Substitutions in a minibinder against the LeuA allosteric domain

The target was the 2-isopropylmalate synthase LeuA allosteric (dimerisation) domain-containing protein from a Chloroflexota bacterium.

Target sequence: MYSSAVASFELLAGRSLDGYVAPLGLEYFLIVERRRPTEVDDETEMQAEAMVKVRVGETLSQTAADGNGPVSALDAAVRRALLESFPDLDRVHLVDYKVRIINPDGGADAAVRVLIESSDGVHLWRTVGASTDVVEASWLALQDAYEYWIMRWGGI

Starting minibinder sequence: SAMRLARALIESIRRAPPEERSELIYDLVLAMAAVVGENEDHQLRGIDINVRLVGAAKRLKRTGRPEYEREVARLLDQLVDLIDEID

Predicted structure:
């Protein structure tokens, strides 16, 4: 079952108002990717590690995680930081991840757009991020995914 | 319809002074969510234009610089073009 990308539109609409207060903020992230020697026939294995600092209200958490790639590691690290404040976030998972490269209106730089579809076992929602950098576009979509769930169903 | 509402909101935004646009843009962003529906290409294009519009409108409200007024106008034109393409 698909839902529209209404989640990112709803968040954006709210953010256009002067009184909007985001339930989370990313202070920074650091991602390290390593390419490690593997078996001769299988040399394409990538490993990523992410460290993040996330603010939830007045609480600041610093966490780290590993992943198969930079987005996976970032997602895992951010989830660790959020689970203390939102334990039920453990039910949220990605069901789809798409990356599109689109040439902006006459601009010089290609834009990356990321669409994420998320589920908590009951609901399904889509979020979108855009940047010239795919990791940043992915984060923006992930941030929307977490923010929407928290605002809509996470006890707020 | 959502298309008629979106078009009317765009025209209202054009006429409104920058300090009165936040609520109209709120309504426009929600109307555009209905306009783009379930089409992935339209969703991606719609959100991109609306993100830029919200940013430009905020910068215009904060600074009053005429380049942001022109950017808002250009982005509203892009939304009209998208609505026309979907319609």
């Amino acid at each position: 079952m698909y839902s529209s990308a209404v989640a990112s539109f709803e968040l954006l609409a709210g953010r256009s108002l002067d009184g909007y207060v985001a339930p989370l903020g990313l202070e920074y992230f650091l991602i390290v990717e390593r390419r490690r020697p593997t078996e001769v026939d299988d040399e394409t294995e990538m490993q990523a590690e992410a460290m993040v600092k996330v603010r939830v209200g007045e609480t600041l958490s610093q966490t780290a995680a590993d992943g198969n790639g930079p987005v996976s590691a970032l997602d895992a690290a951010v989830r660790r930081a959020l689970l203390e404040s939102f334990p039920d976030l453990d039910r949220v998972h990605l069901v789809d991840y798409k990356v599109r490269i689109i040439n902006p209106d006459g601009g010089a730089d290609a834009a990356v757009r990321v669409l994420i579809e998320s589920s908590d076992g009951v609901h399904l929602w889509r979020t979108v991020g855009a940047s010239t950098d795919v990791v940043e576009a992915s984060w923006l979509a992930l941030q929307d995914a977490y923010e929407y769930w928290i605002m809509r169903w996470g006890g707020i | 319809s959502a298309m008629r509402l979106a078009r009317a909101l765009i025209e209202s935004i054009r006429r409104a002074p920058p300090e009165e646009r936040s609520e109209l843009i709120y309504d426009l962003v929600l109307a555009m969510a209905a306009v783009v529906g379930e089409n992935e290409d339209h969703q991606l294009r719609g959100i991109d234009i609306n993100v830029r519009l919200v940013g430009a409108a905020k910068r215009l409200k904060r600074t009053g610089r005429p380049e942001y007024e022109r950017e808002v106008a250009r982005l509203l034109d892009q939304l009209v073009d998208l609505i026309d393409e979907i319609d």

Every structure and every verdict on binding below came from computation, not measurement.

The first design carried A33F, in the binder's second helix, and its predicted effect on affinity was detrimental. The original alanine rested against target F9, whereas the phenylalanine variant could not be placed on the target with confidence. A large ring may not have fitted where a methyl group did. The starting sequence remained the working design.

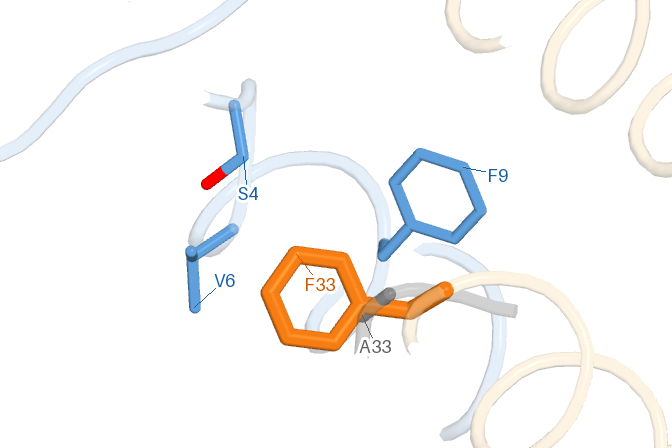
A33F near target S4, V6 and F9, with the old side chain in gray, the new one in orange and target residues in blue. Only one of the repeated predictions is pictured each time, with dashes for its possible hydrogen bonds; the text follows the consensus of the predictions, so the two can differ.

The A33Y variant was predicted to engage the target less strongly than the working design did. Tyrosine still met target F9, but contacts shifted elsewhere. Binder S22 and I25 gained contacts around target S16, while binder E40 lost its salt bridge to target K98, and binder L44 and I47 left target V128 and S8, respectively. Both aromatic substitutions suggested limited room here, and alanine stayed.

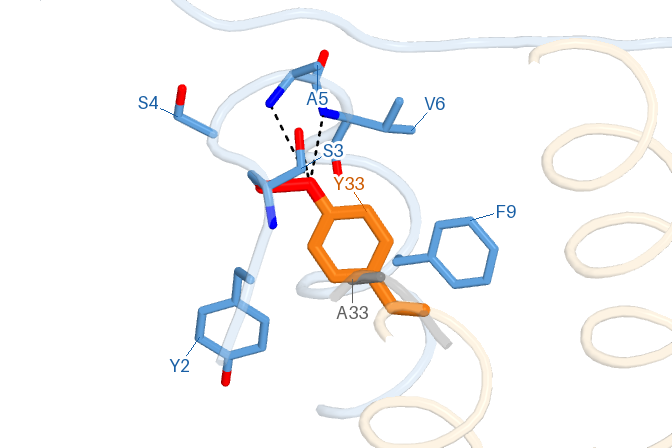
A33Y beside target F9 and the stretch from Y2 to V6.

N50S, in the binder's third helix, was predicted to be affinity-enhancing. Asparagine and serine both only grazed target F9 and L12, so the contacts did not explain the gain. Possibly the larger polar amide was less welcome beside these hydrophobic residues. Serine was carried into the working design.

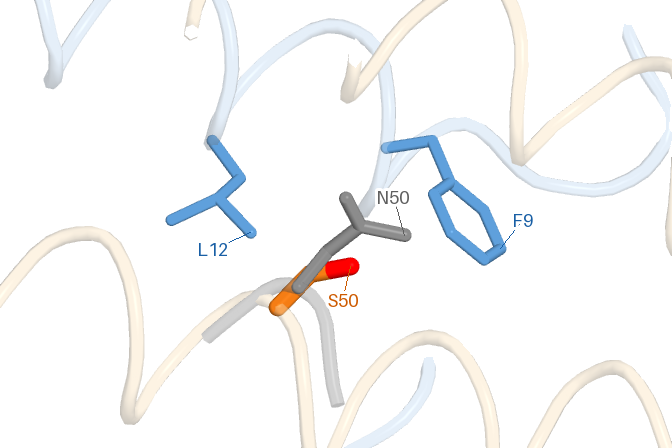
N50S with target F9 and L12.

With V36I, in the second helix, the modelled interface was likely worse than that of the working design. Both side chains lay against target F9, so the extra carbon found no new partner. The contacts gave no clear cause for the decline, and valine was kept.

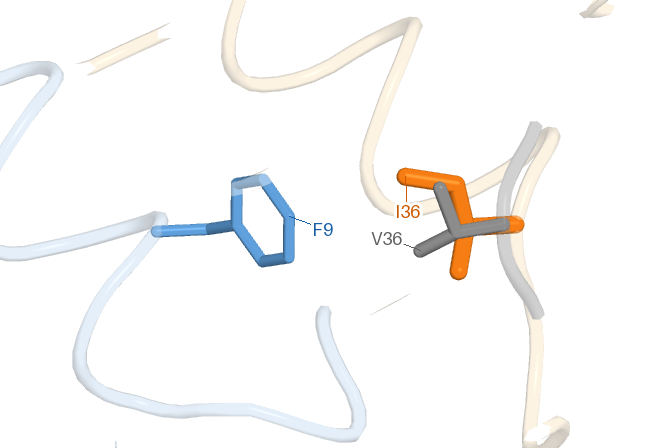
V36I next to target F9.

The predicted effect of V54R on affinity was strongly detrimental. Valine, in the third helix, sat against L12 and S16 of a target helix, and with arginine no reliable binding arrangement emerged. A long, charged side chain was probably hard to accommodate in a snug, partly hydrophobic site. The substitution was dropped.

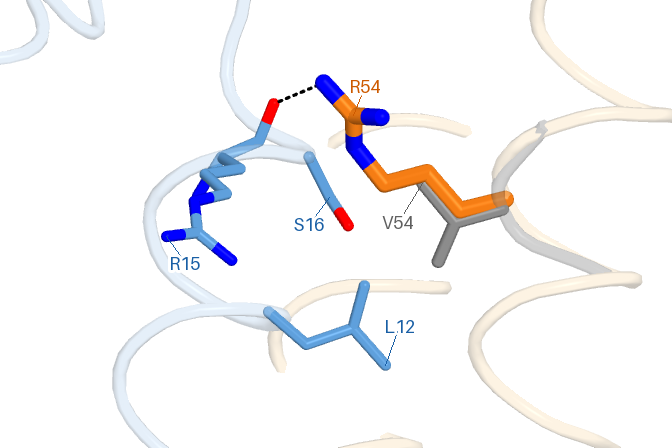
V54R with target L12, R15 and S16.

The V54L variant was predicted to engage the target far less strongly than the working design did. Leucine kept target L12 and S16 and also reached R15. Binder S22 and Y26 gained hydrogen bonds to target S16, while binder K58 stopped leaning on it. Since leucine preserved the hydrophobic character, size or shape was the likelier problem, and added contacts were no guarantee of improvement. Valine stayed.

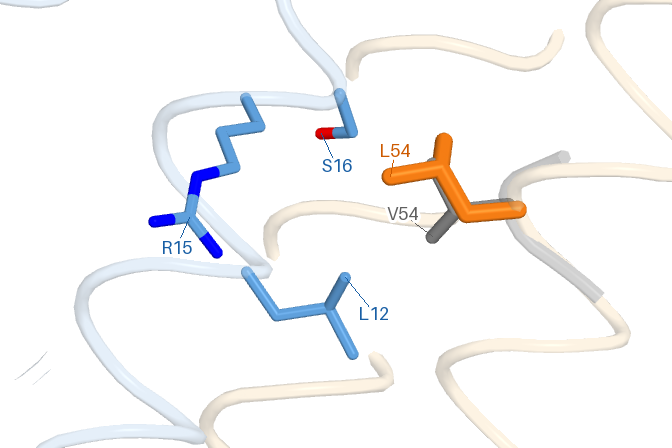
V54L with target L12, R15 and S16.

L30Y, in the second helix, was computed to be affinity-reducing. Leucine fitted against target E10 and A13, but tyrosine hardly reached either. The flat ring apparently could not follow the helix surface as the branched side chain had, and leucine was retained.

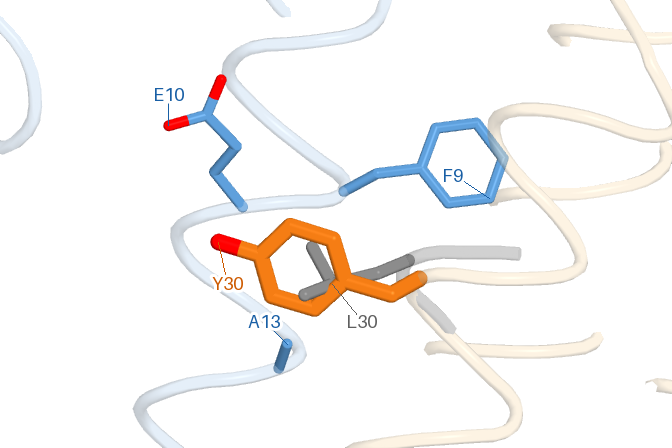
L30Y near target F9, E10 and A13.

With S50L, the modelled interface was likely better than that of the working design. Where serine had only skimmed target F9 and L12, leucine settled against the F9 ring. It plausibly covered hydrophobic surface that the small polar residue had left open. The working design now carried L50.

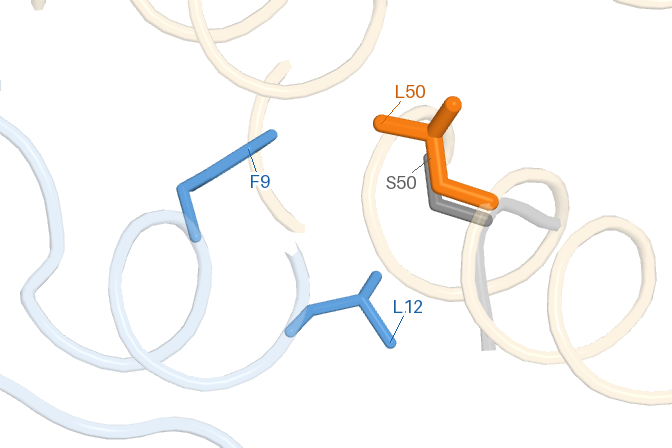
S50L with target F9 and L12.

For D41Y, in the third helix, no effect on affinity was expected. Aspartate had been in marginal contact with target R100, and tyrosine leaned on target I102 instead. The new nonpolar contact brought no evident net benefit, so aspartate remained.

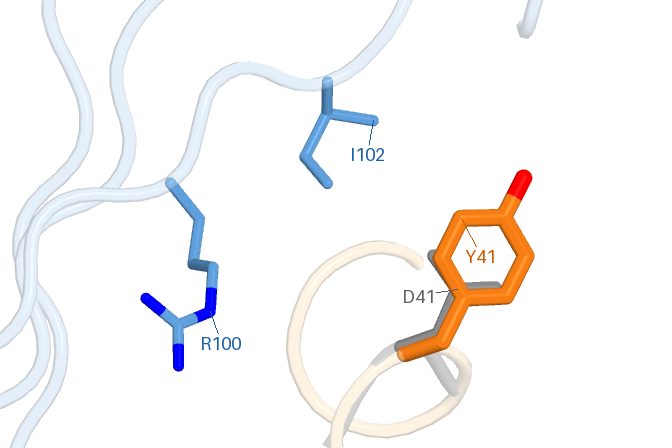
D41Y with target R100 and I102.

The Q43H variant, also altered in the third helix, was predicted to bind less strongly than the working design. Glutamine lay against target V6, whereas histidine met target A5 and F9. Binder S22 and I25 gained contacts with target S16, but binder E40 lost its salt bridge to target K98 and binder L44 left target V128. As with A33Y, the binder may have shifted at the expense of its hold on the target's strands. Glutamine was kept.

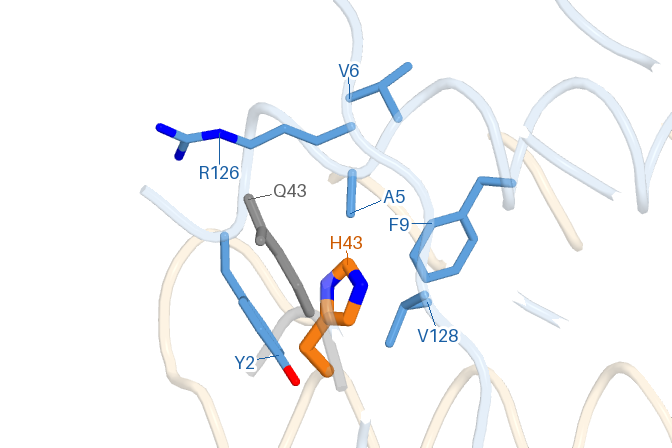
Q43H among target residues including A5, V6, F9 and V128.

L44E was predicted to be sharply affinity-reducing. This third-helix leucine had rested on R113 and V128 in the target's strands, and the glutamate variant yielded no trustworthy placement. A nearby arginine might seem to invite an acid, but the site probably depended on nonpolar packing, to which arginine's carbon chain can contribute. Leucine stayed.

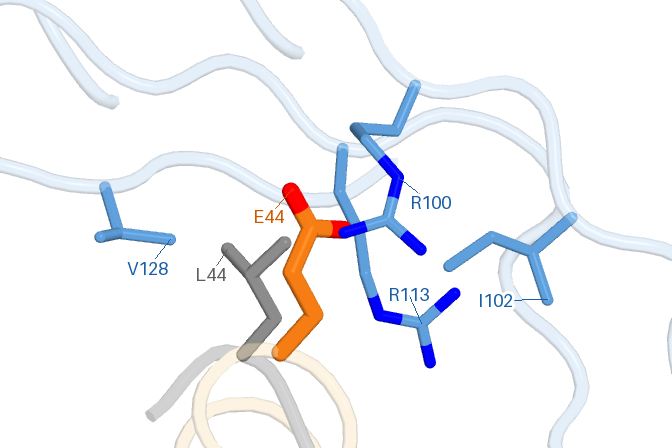
L44E laid onto the earlier design's pose, with target R100, I102, R113 and V128.

With L50M, the computed interface was likely worse than that of the working design. Methionine gave up leucine's close contact with target F9 and only brushed F9 and L12. Hydrophobicity alone seemed insufficient, perhaps because a flexible, unbranched chain filled the space less well. Leucine was retained.

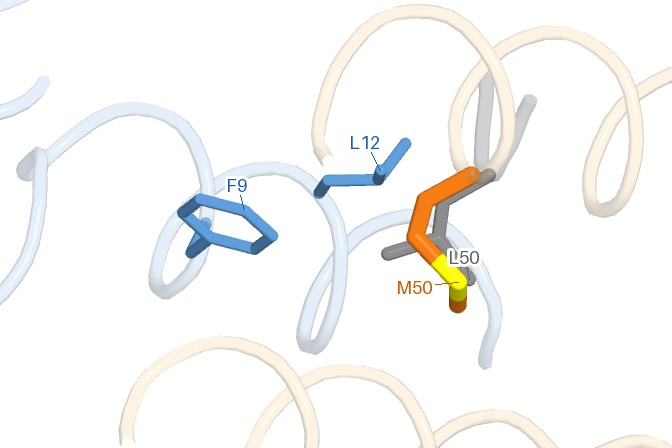
L50M with target F9 and L12.

L44V had no expected effect on affinity. Valine preserved the contacts with target R113 and V128, and binder D48 gained one with target A130. A smaller hydrophobic residue thus appeared adequate but offered no advantage, and the working design was unchanged.

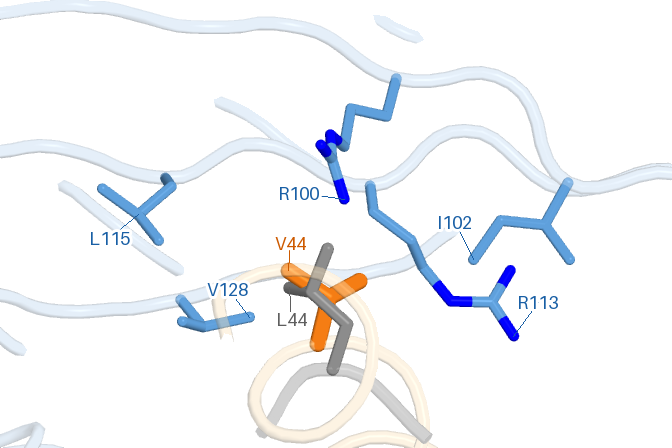
L44V among target residues including R113, L115 and V128.

The V36D variant was predicted to engage the target less strongly than the working design did. Valine's contact with target F9 disappeared, and aspartate found no stable partner. A carboxylate is costly to strip of water and poorly matched to an aromatic face, which probably accounted for the loss. Valine again stayed.

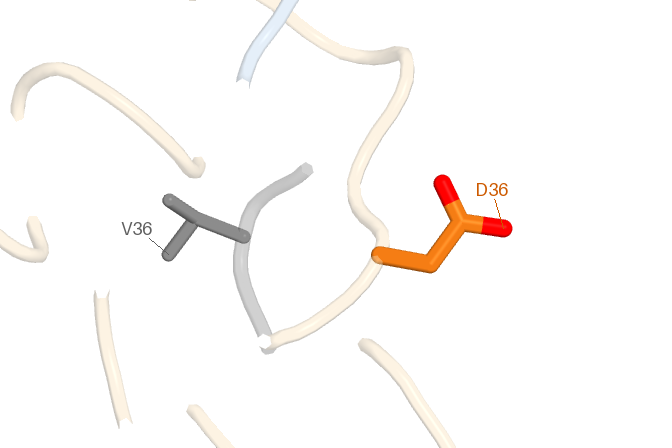
V36D with the old binder laid onto the new pose, where no target residue is close enough to be drawn.

L50F was computed to be strongly affinity-reducing. Phenylalanine still touched target F9, but binder Y26, V29 and L30 lost their contacts with target G14, L12 and A13, respectively. New contacts from binder S22, I25 and Q43 did not compensate. The bulky ring may have levered part of the second helix away from the target helix. The working design kept leucine.

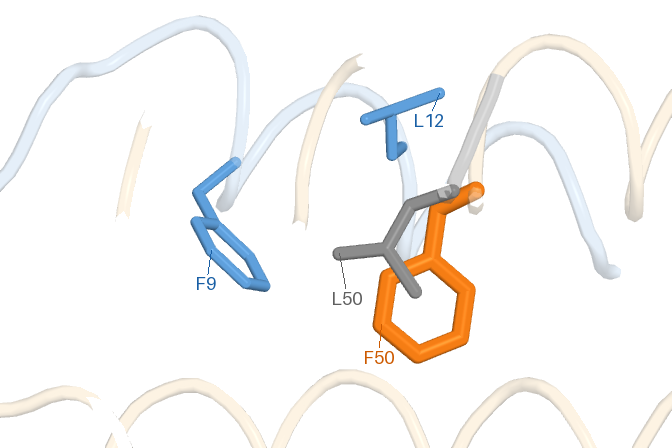
L50F with target F9 and L12.

With D48V, in the third helix, the modelled interface was likely equal to that of the working design. Aspartate's salt bridge to target R113 gave way to valine packing against the same arginine. That charge pair therefore seemed replaceable, as exposed salt bridges often are. The substitution was not adopted.

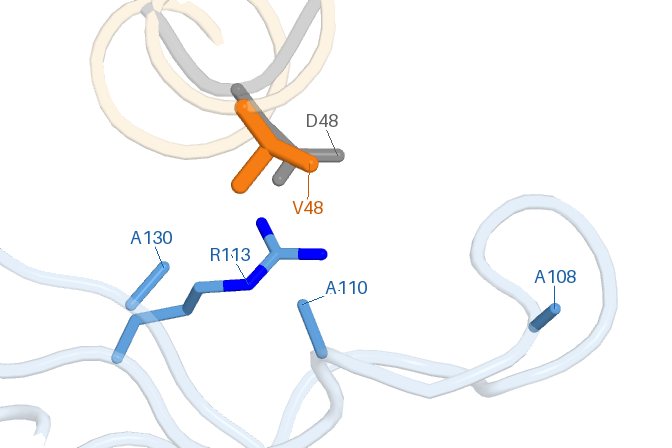
D48V near target A108, A110, R113 and A130.

The predicted effect of L44F on affinity was beneficial. Phenylalanine kept leucine's contacts with target R113 and V128 and extended to V114 and A130. Binder D41 replaced binder D48 as the salt-bridge partner of target R113, and binder Q43 gained contact with target F9. The broad ring probably covered the strand surface more fully than leucine or valine could. F44 entered the working design.

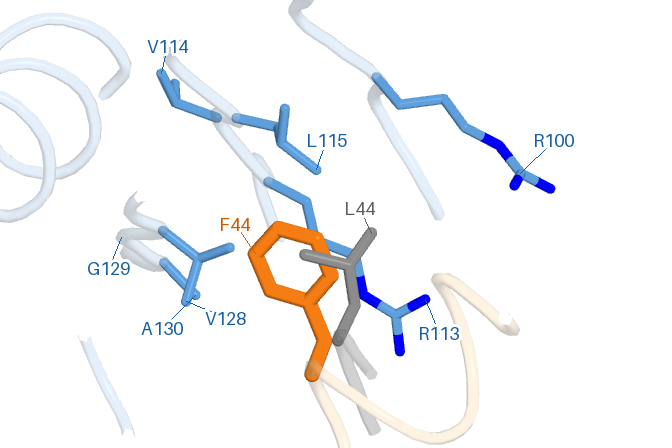
L44F among target residues including R113, V114, V128 and A130.

The best design overall combined L44F with N50L, reached by way of serine. It was predicted to bind far better than the starting design, and its interface was modelled with confidence.

Final sequence: SAMRLARALIESIRRAPPEERSELIYDLVLAMAAVVGENEDHQFRGIDILVRLVGAAKRLKRTGRPEYEREVARLLDQLVDLIDEID

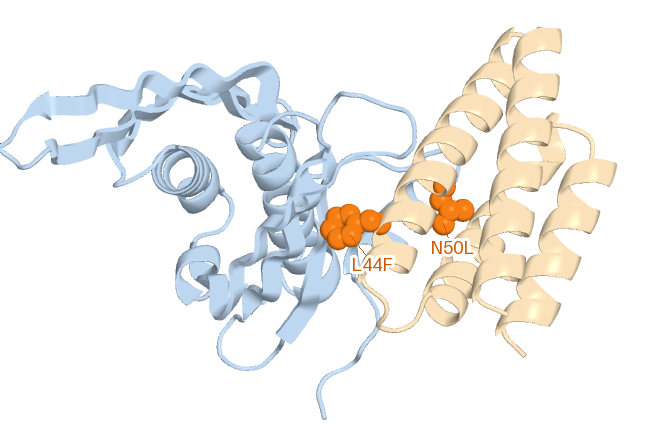
The final complex, with the target in pale blue, the binder in pale orange and the substituted side chains F44 and L50 as orange spheres.

The predictions favored a binder that surrounded target F9 and its helix with closely sized hydrophobic side chains: leucine at binder positions 30 and 50, alanine at 33, and valine at 36 and 54. Against the target's strands, binder position 44 called for a nonpolar residue, with phenylalanine the best of those tried. Glutamine was preferred to histidine at 43. Binder I25, Y26, V29, I47, V51 and K58 added further packing, and binder E38, E40 and K61 formed salt bridges to target R126, K98 and D18, respectively, although none of these positions was varied. Binder positions 41 and 48 each tolerated the one uncharged replacement tried.

The predictions disfavored the charged residues tried at the binder's hydrophobic positions 36, 44 and 54, aromatic rings at 30, 33 and 50, methionine in place of leucine at 50, and even one extra carbon at 36 or 54. They left room for a larger ring over the target's strands, but rewarded a close match in size and shape along its helix.